# Redesigning a nanobody against a bacterial nucleotidyltransferase domain-containing protein

The target is a bacterial nucleotidyltransferase domain-containing protein.

Target sequence: MAVQERRGKTYPIRFTTEEALSRILPLLEQDRRIENAYLFGSRTRKTGHSADIDIAISTVQNFSWEDYYPLYGKLSKILHSDRIDLVWMNEADPILCFEIFKNGKILFYRDPDRLNDFELKYKKRYYDYVLYLNKRRRNREVGL

Starting nanobody, numbered sequentially along the chain: EVQLVESGGGLVQAGGSLRLSCVASGITVRDSQLAWYRQPPGNERDWVATIVDEIKVYADSVKGRFTVSRDNAKNTLYLQMNSLEPEDTATYYCWDYNNKIWGQGTLVTVSS

The predicted pose of the binder on its target:
Amino acid sequence: MAVQERRGKTYPIRFTTEEALSRILPLLEQDRRIENAYLFGSRTRKTGHSADIDIAISTVQNFSWEDYYPLYGKLSKILHSDRIDLVWMNEADPILCFEIFKNGKILFYRDPDRLNDFELKYKKRYYDYVLYLNKRRRNREVGL
Amino acid sequence: EVQLVESGGGLVQAGGSLRLSCVASGITVRDSQLAWYRQPPGNERDWVATIVDEIKVYADSVKGRFTVSRDNAKNTLYLQMNSLEPEDTATYYCWDYNNKIWGQGTLVTVSS
């Protein structure tokens, strides 16, 4: 079977949300570098579709992209699908992180104090970014 | 005031069963993101199980042996623990993510 022929195809996740999470969360929990995990996107809603699954993780400081890609590969393999969106929140933009905190569902966390510290730090990034955008917008309006 | 009160812990022989309860007040269990954690003696708290809406997920160490559930009419979260092993010995806590509140914990001791 040629890999090139599969690049343009979608392979929907055929598991229910509970079945998909039951397969992937043990892998995430066993990796002690992963601090917190969230479900976000359409599967957090009562009418959400099962074609995709959107997972966000936060990690310890020494987690890198070299660790991320093999992890994504493991999750894609166990779900038999490339329709998984794995957001690495430590490197994600502030708007996406804020949306995950606001509308996502916490799945597990290792330590509630570290979870609280992470969320406060990343919410502060969002508020700082919004303040920056407002100042830049105002400066353009006055020709400075 | 938000409170979570765990109960149902005790001493049990290996292979036995216990059901833990977490009675909530000041929140609605139906609308909350709740979880069970446990703290083995001398160790950090470990995640055990989460219930969010109708989704139930478990740590690999308890999968197939433990079941999380809730009774919305009693505003109570449950953890049914079957086939208990000495490694399950811990203080068990319920946790409410929205309010960042722990219960007081209930001790489970599993003897060989």

Every structure and outcome here is a model's prediction rather than an experimental measurement.

## 1. Ile55 to Val and Tyr97 to Gly

Is there any binding benefit from changing the binder's Ile55 to Val and Tyr97 to Gly?

Result: None; the pair is a predicted liability. In the starting design, our first baseline, Ile55 rests against target Thr17 and Leu21, while Tyr97 contacts target Ile106 and Leu115 and hydrogen-bonds to Glu119. Both replacements remove contact surface, but the candidate cannot be placed reliably on the target, and neither can be blamed alone.

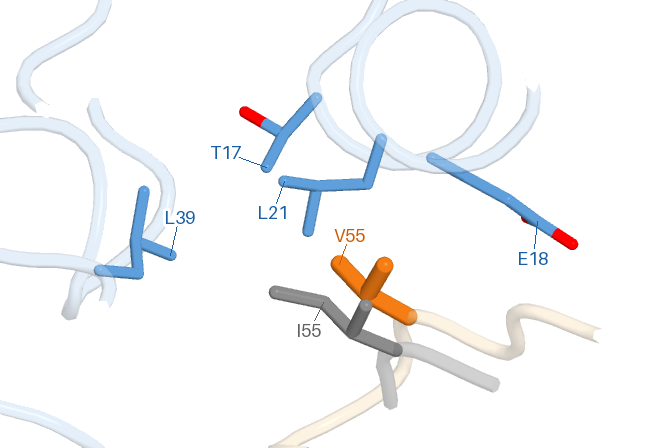
Ile55 to Val near target Thr17, Glu18 and Leu21, with the old side chain gray, the new one orange and target residues blue. Dashes in these pictures mark polar contacts in a single prediction; only those that persist from model to model count as bonds in the text.

## 2. Val52 to Leu and Lys100 to Asn

Might a candidate with Val52 to Leu and Lys100 to Asn bind more poorly?

Result: Yes, poorer binding is expected. In the baseline, Val52 leans on target Lys105, and Lys100 forms a salt bridge with target Glu119. Leucine needs more room and asparagine has no charge. Either could matter, though the new binding geometry is uncertain.

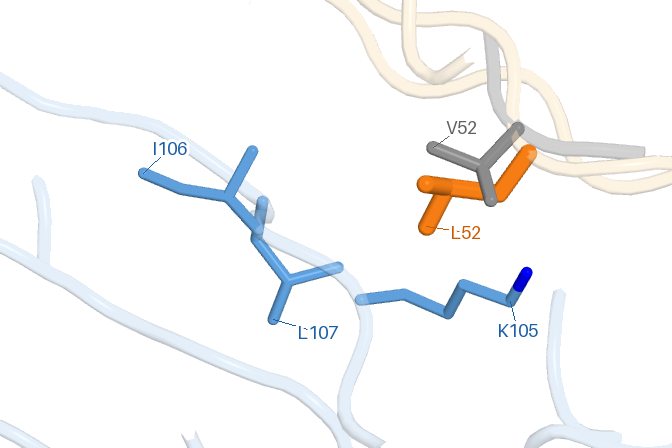
Val52 to Leu beside target Lys105, Ile106 and Leu107.

## 3. Asp53 to Gln

Should we expect Asp53 to Gln to boost binding?

Result: No, expect a decline. Asp53, in the binder's CDR2 loop, pairs with the positive charge of target Lys105. The model cannot settle where this candidate sits, but neutral glutamine cannot keep that salt bridge, a plausible cause.

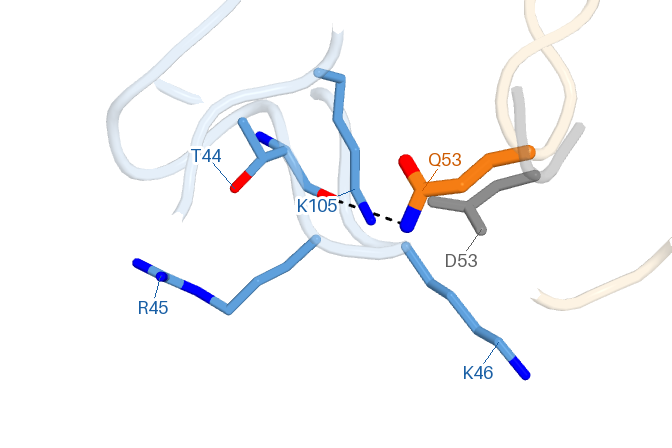
Asp53 to Gln with target Thr44, Arg45, Lys46 and Lys105.

## 4. Thr50 to Ser

What does Thr50 to Ser do to complex formation?

Result: It is predicted to leave complex formation about the same. Both side chains offer a hydroxyl that hydrogen-bonds to the backbone of Leu107, in a target strand. Threonine's extra methyl group seems to matter little here, and the baseline keeps Thr50.

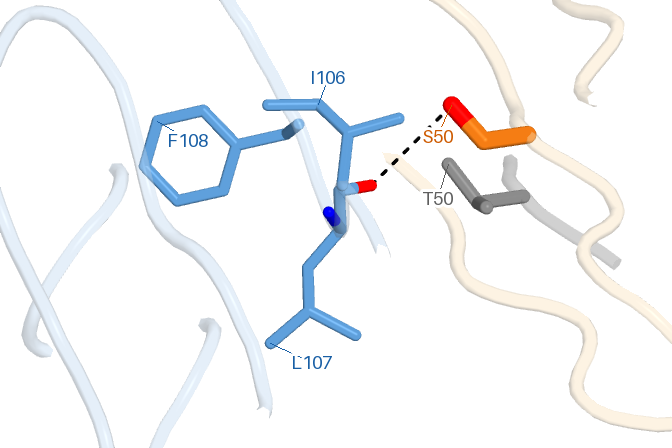
Thr50 to Ser alongside target Ile106, Leu107 and Phe108.

## 5. Lys100 to Arg

What is the consequence of Lys100 to Arg for target engagement?

Result: Stronger engagement is predicted. This CDR3 residue keeps its salt bridge with target Glu119 and adds a hydrogen bond to Asn116 on the same helix. Arginine's broad guanidinium group can reach both, which apparently outweighs its closeness to the like charge of target Lys123. This candidate becomes the baseline.

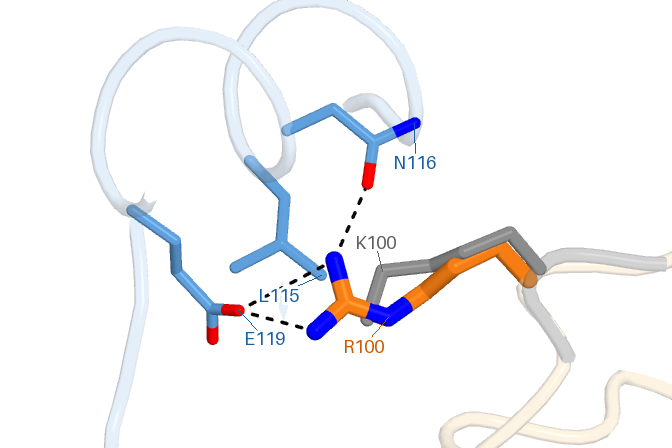
Lys100 to Arg facing target Leu115, Asn116 and Glu119.

## 6. Val57 to Leu

After Val57 to Leu, does the binder attach better than before?

Result: No, it is predicted to attach less well. Val57 sits against Leu21 and Leu25 on a target helix. Leucine keeps both and also reaches target Leu107, so the contacts alone do not explain the decline. The longer side chain may fit less comfortably.

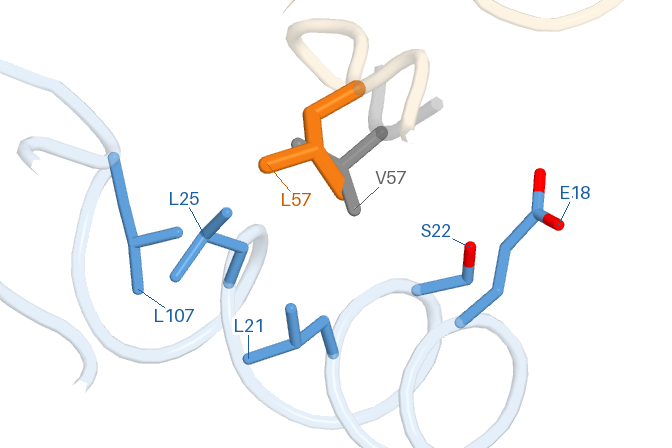
Val57 to Leu among target Leu21, Leu25 and Leu107.

## 7. Arg100 to Thr

Does Arg100 to Thr bring any binding benefit?

Result: None; it is a computed liability. No dependable model of the complex emerges. Short, neutral threonine cannot reproduce arginine's salt bridge to target Glu119 and may not reach Asn116, which could account for the loss.

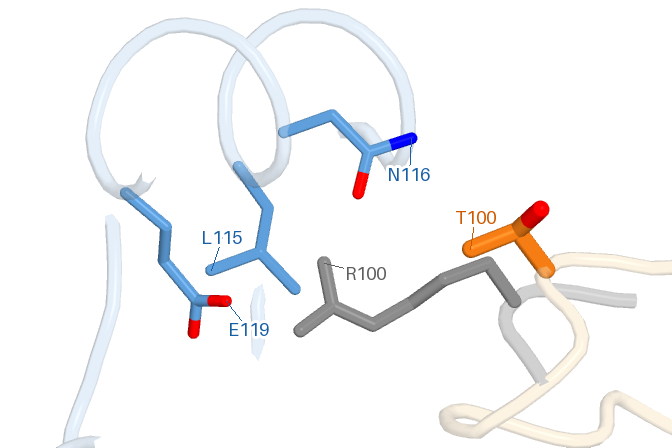
Arg100 to Thr near target Leu115, Asn116 and Glu119.

## 8. Thr50 to Phe and Tyr97 to Asn

Might Thr50 to Phe with Tyr97 to Asn make binding poorer?

Result: Yes, far poorer binding is expected. Phenylalanine puts a bulky ring where a hydroxyl bonds to the backbone of target Leu107. Asparagine removes the ring that lies against target Ile106 and Leu115. Either could be costly, but the candidate's position is too uncertain to show new contacts.

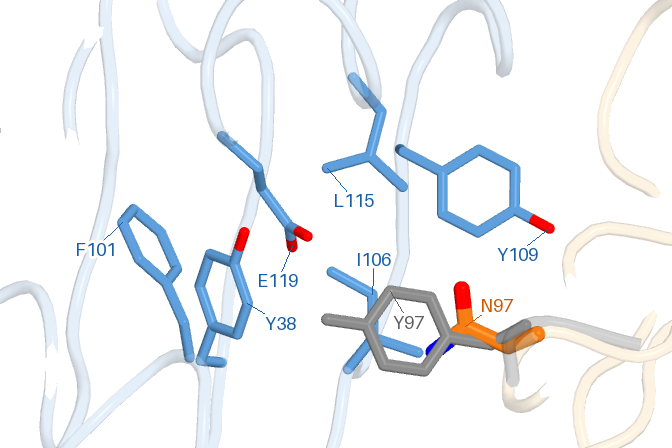
Tyr97 to Asn with target Ile106, Tyr109, Leu115 and Glu119.

## 9. Val57 to Thr and Tyr97 to Val

Should we expect a boost from Val57 to Thr and Tyr97 to Val?

Result: No, expect a steep decline. Threonine resembles valine in shape but brings a polar group to a position facing target Leu21 and Leu25. Valine at 97 lacks tyrosine's reach and the hydroxyl that bonds to target Glu119. Without a trustworthy bound structure, both explanations remain guesses.

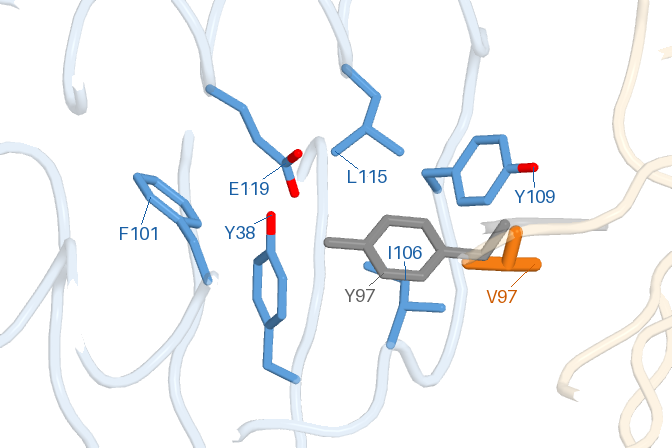
Tyr97 to Val with target Ile106, Tyr109, Leu115 and Glu119.

## 10. Arg100 to Gly

How does Arg100 to Gly affect complex formation?

Result: Complex formation is predicted to be disfavoured. Glycine has no side chain to offer target Asn116 or Glu119, and it may loosen CDR3. The binding geometry is unresolved, but the outcome matches that of threonine, again suggesting a need for a long, positive side chain.

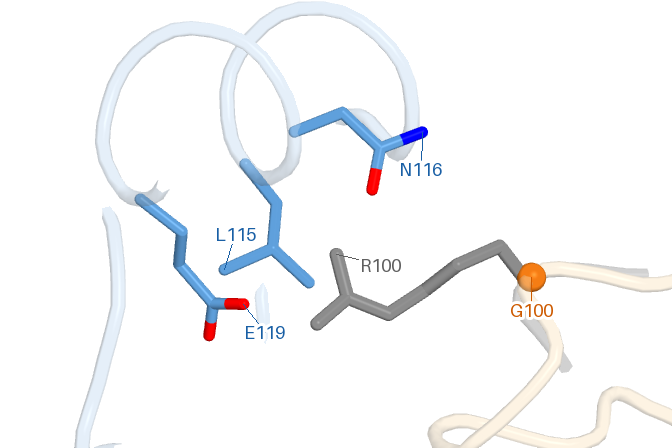
Arg100 to Gly opposite target Leu115, Asn116 and Glu119.

## 11. Tyr97 to Leu

What does Tyr97 to Leu mean for target engagement?

Result: Much stronger engagement is predicted. Leucine gives up tyrosine's contacts with target Leu115 and Glu119 but keeps Ile106. It also settles against target Tyr109 and forms a backbone hydrogen bond with it.

Elsewhere, binder Arg100 now lies along target Pro112 and Leu115, and the backbone of binder Lys56 bonds to target Glu18. Binder Gln33 and Tyr37 lose their packing against target Ile106 and Tyr109, respectively. A compact hydrophobic residue may suit the target strand while leaving room for Arg100. Leu97 joins Arg100 in the baseline.

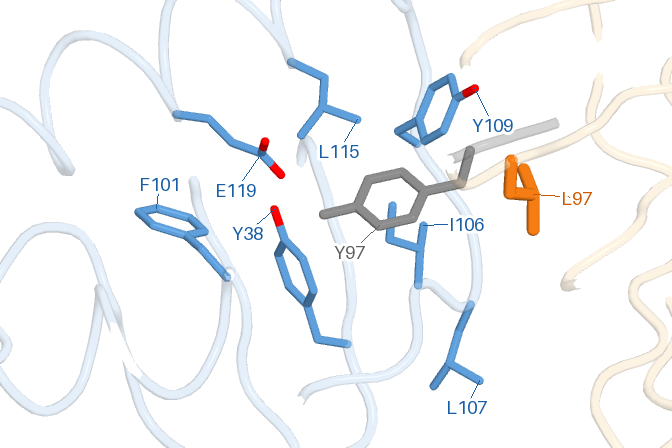
Tyr97 to Leu amid target Ile106, Leu107, Tyr109, Leu115 and Glu119.

## 12. Val57 to Ser and Tyr58 to Phe

Does the binder attach better after Val57 to Ser and Tyr58 to Phe?

Result: No, it is modelled as attaching far less well. Serine keeps contact with target Leu25 but loses Leu21, while either ring at 58 only grazes target Pro26. Binder Trp47 and Thr50 lose their packing against target Phe108 and Leu107, and binder Lys56 loses its bond to Glu18. Reduced hydrophobic contact at 57 is plausible as a cause, though the replacements are not tested separately.

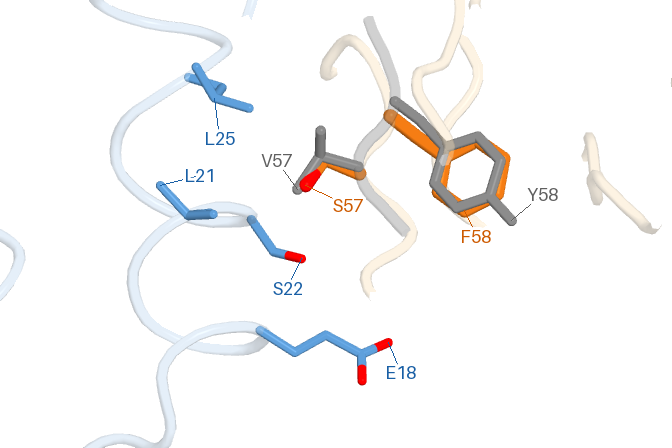
Val57 to Ser and Tyr58 to Phe by target Glu18, Leu21, Ser22 and Leu25.

## 13. Val29 to Leu and Trp95 to Val

Is there any binding benefit from Val29 to Leu and Trp95 to Val?

Result: Yes, a predicted benefit. Binder position 29 makes no lasting target contact before or after. Trp95 contacts target Pro112 and hydrogen-bonds to Tyr109, whereas valine merely brushes Tyr109. Binder Trp102 now lies against that tyrosine and hydrogen-bonds to it, perhaps using the freed space.

The hydrogen bonds from binder Gln33 to target Ile106 and from binder Leu97 to target Tyr109 disappear. Neither replacement can take sole credit for the net gain, and both enter the baseline.

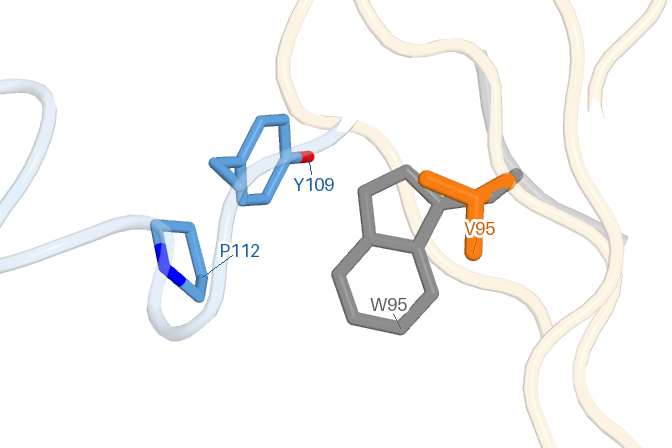
Trp95 to Val next to target Tyr109 and Pro112.

## 14. Leu97 to Tyr and Arg100 to Tyr

Might a candidate with Leu97 to Tyr and Arg100 to Tyr bind more poorly?

Result: Yes, much poorer binding is expected. Tyr97 keeps leucine's partners and adds target Phe108 and a backbone bond to Tyr109. Tyr100 still covers target Pro112 and Leu115, but it loses Asn116 and trades the Glu119 salt bridge for a hydrogen bond. Binder Lys56 and Trp102 also lose their hydrogen bonds to the target. The added ring contacts apparently cannot repay these losses.

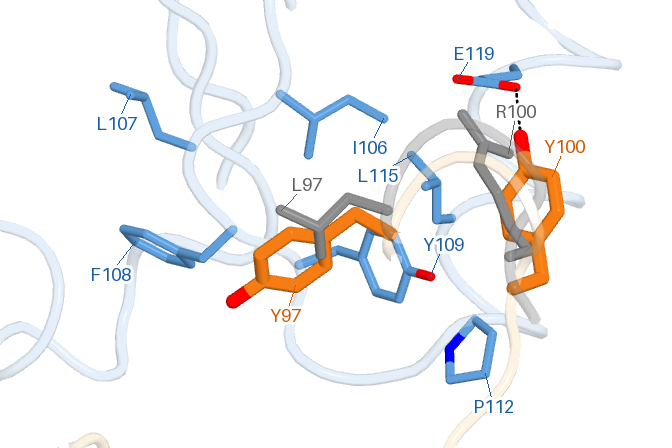
Leu97 to Tyr and Arg100 to Tyr with target Ile106, Phe108, Tyr109, Leu115 and Glu119.

## 15. Glu54 to Gln

Should we expect Glu54 to Gln to boost binding?

Result: No, expect essentially no change. Either residue only skims target Glu18, so removing the charge probably relieves little repulsion. Binder Asp46 comes near the like charge of target Glu29 without evident cost. The baseline keeps Glu54.

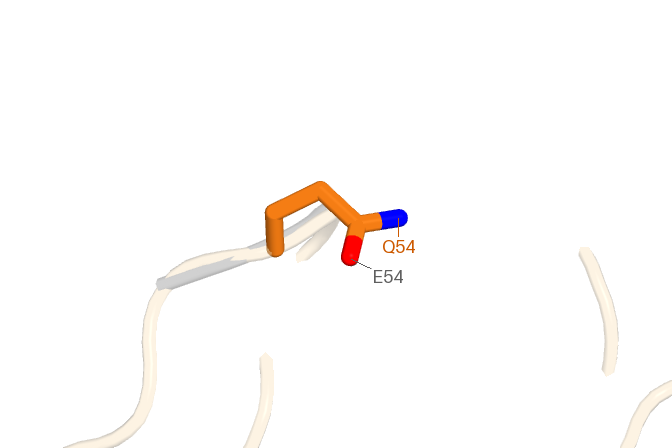
Glu54 to Gln, with no target residue close enough to be drawn.

## 16. Val57 to Tyr

What does Val57 to Tyr do to complex formation?

Result: Complex formation is predicted to be strongly disfavoured. Tyrosine keeps target Leu21 and Leu25 and extends to Glu18 and Ser22. Although binder Gln33 regains its bond to target Ile106, binder Thr50 loses its hydrogen bond and packing with target Leu107, and binder Val52 leaves target Lys105. The large ring may prop CDR2 away from the target strand.

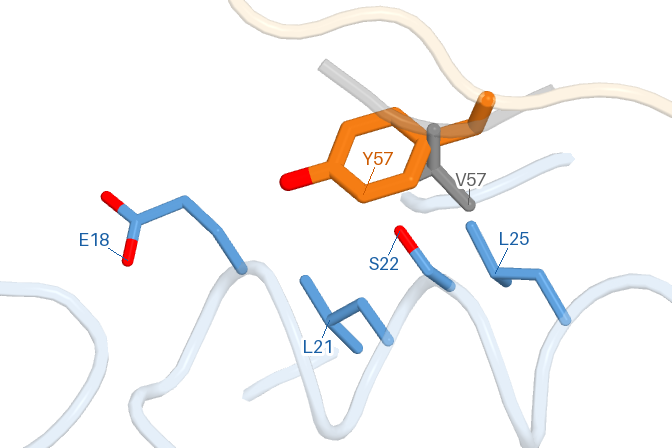
Val57 to Tyr against target Glu18, Leu21, Ser22 and Leu25.

## 17. Ile55 to Thr and Arg100 to Trp

What is the consequence of Ile55 to Thr and Arg100 to Trp for engagement?

Result: Far weaker engagement is predicted. Thr55 keeps target Glu18 but loses Thr17. Trp100 spreads over target Tyr109, Leu115, Asn116 and Glu119 without arginine's hydrogen bond or salt bridge. Bulk seems a poor substitute for charge, although the change at 55 may share the blame.

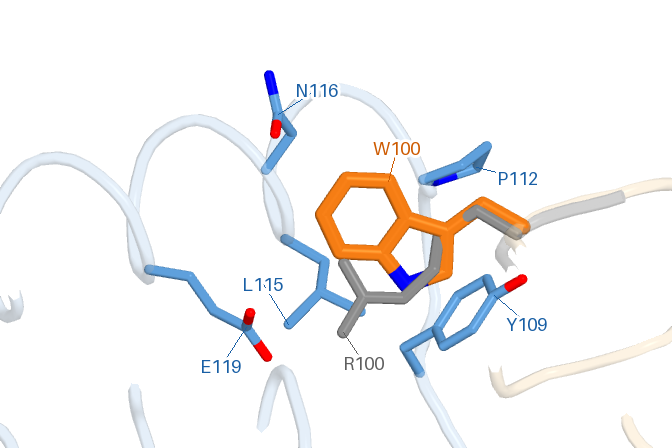
Arg100 to Trp near target Tyr109, Pro112, Leu115, Asn116 and Glu119.

## 18. Ile55 to Val and Leu97 to Val

After Ile55 to Val and Leu97 to Val, does the binder attach better?

Result: No, it is predicted to attach far less well. Each side chain is only a carbon smaller, yet Val55 loses target Thr17 and Val97 loses target Leu107. Binder Thr50 also parts from Leu107, and binder Gln33 from target Lys105. New contacts, including a salt bridge from binder Glu44 to target Arg114, suggest that the nanobody shifts without making up the loss.

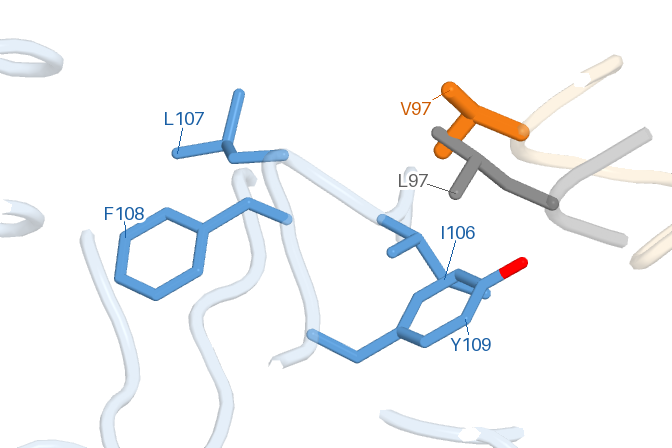
Leu97 to Val beside target Ile106, Leu107, Phe108 and Tyr109.

## The final design and what the predictions favour

The best design is candidate 13, which carries Val29 to Leu, Trp95 to Val, Tyr97 to Leu and Lys100 to Arg. It is predicted to bind far better than the starting nanobody, and its interface is modelled with confidence.

Final sequence: EVQLVESGGGLVQAGGSLRLSCVASGITLRDSQLAWYRQPPGNERDWVATIVDEIKVYADSVKGRFTVSRDNAKNTLYLQMNSLEPEDTATYYCVDLNNRIWGQGTLVTVSS

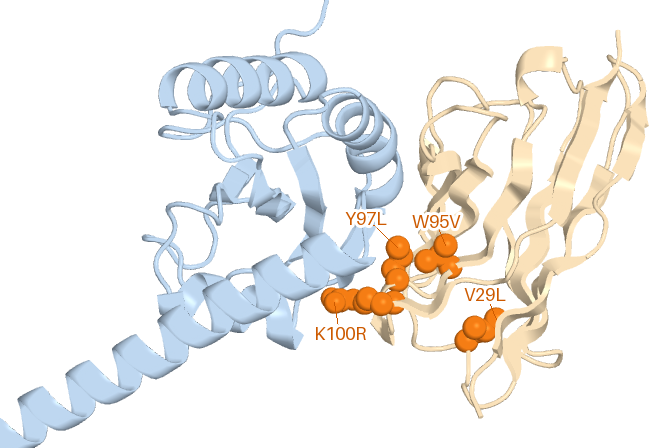
The final complex, with the target pale blue, the binder pale orange and side chains that differ from the start as orange spheres.

The predictions favour a binder that stays close to the target strand from Lys105 to Tyr109. Leucine at binder position 97 gives the clearest gain there. Binder position 50 suits a small hydroxyl side chain, Thr or Ser, that bonds to the strand's backbone, and position 53 suits a negative charge facing target Lys105. Val95, tested only together with Leu29, accompanies a useful-looking contact between binder Trp102 and target Tyr109.

On the neighbouring helices, the predictions favour arginine at binder position 100 for target Asn116 and Glu119, and compact, hydrophobic valine at 57 for target Leu21 and Leu25. Binder Ile55 seems worth keeping, though it is only ever replaced alongside another residue. The binder's framework residues Tyr37, Arg45, Trp47, Asp60 and Lys63 also contact the target, but their preferences are untested.

The predictions argue against neutralising binder position 53 or 100, enlarging 57 and, on the weaker evidence of paired replacements, making 57 polar or shrinking 97 below leucine. Against this target, side chains of the right size and charge are favoured over those that simply touch more residues.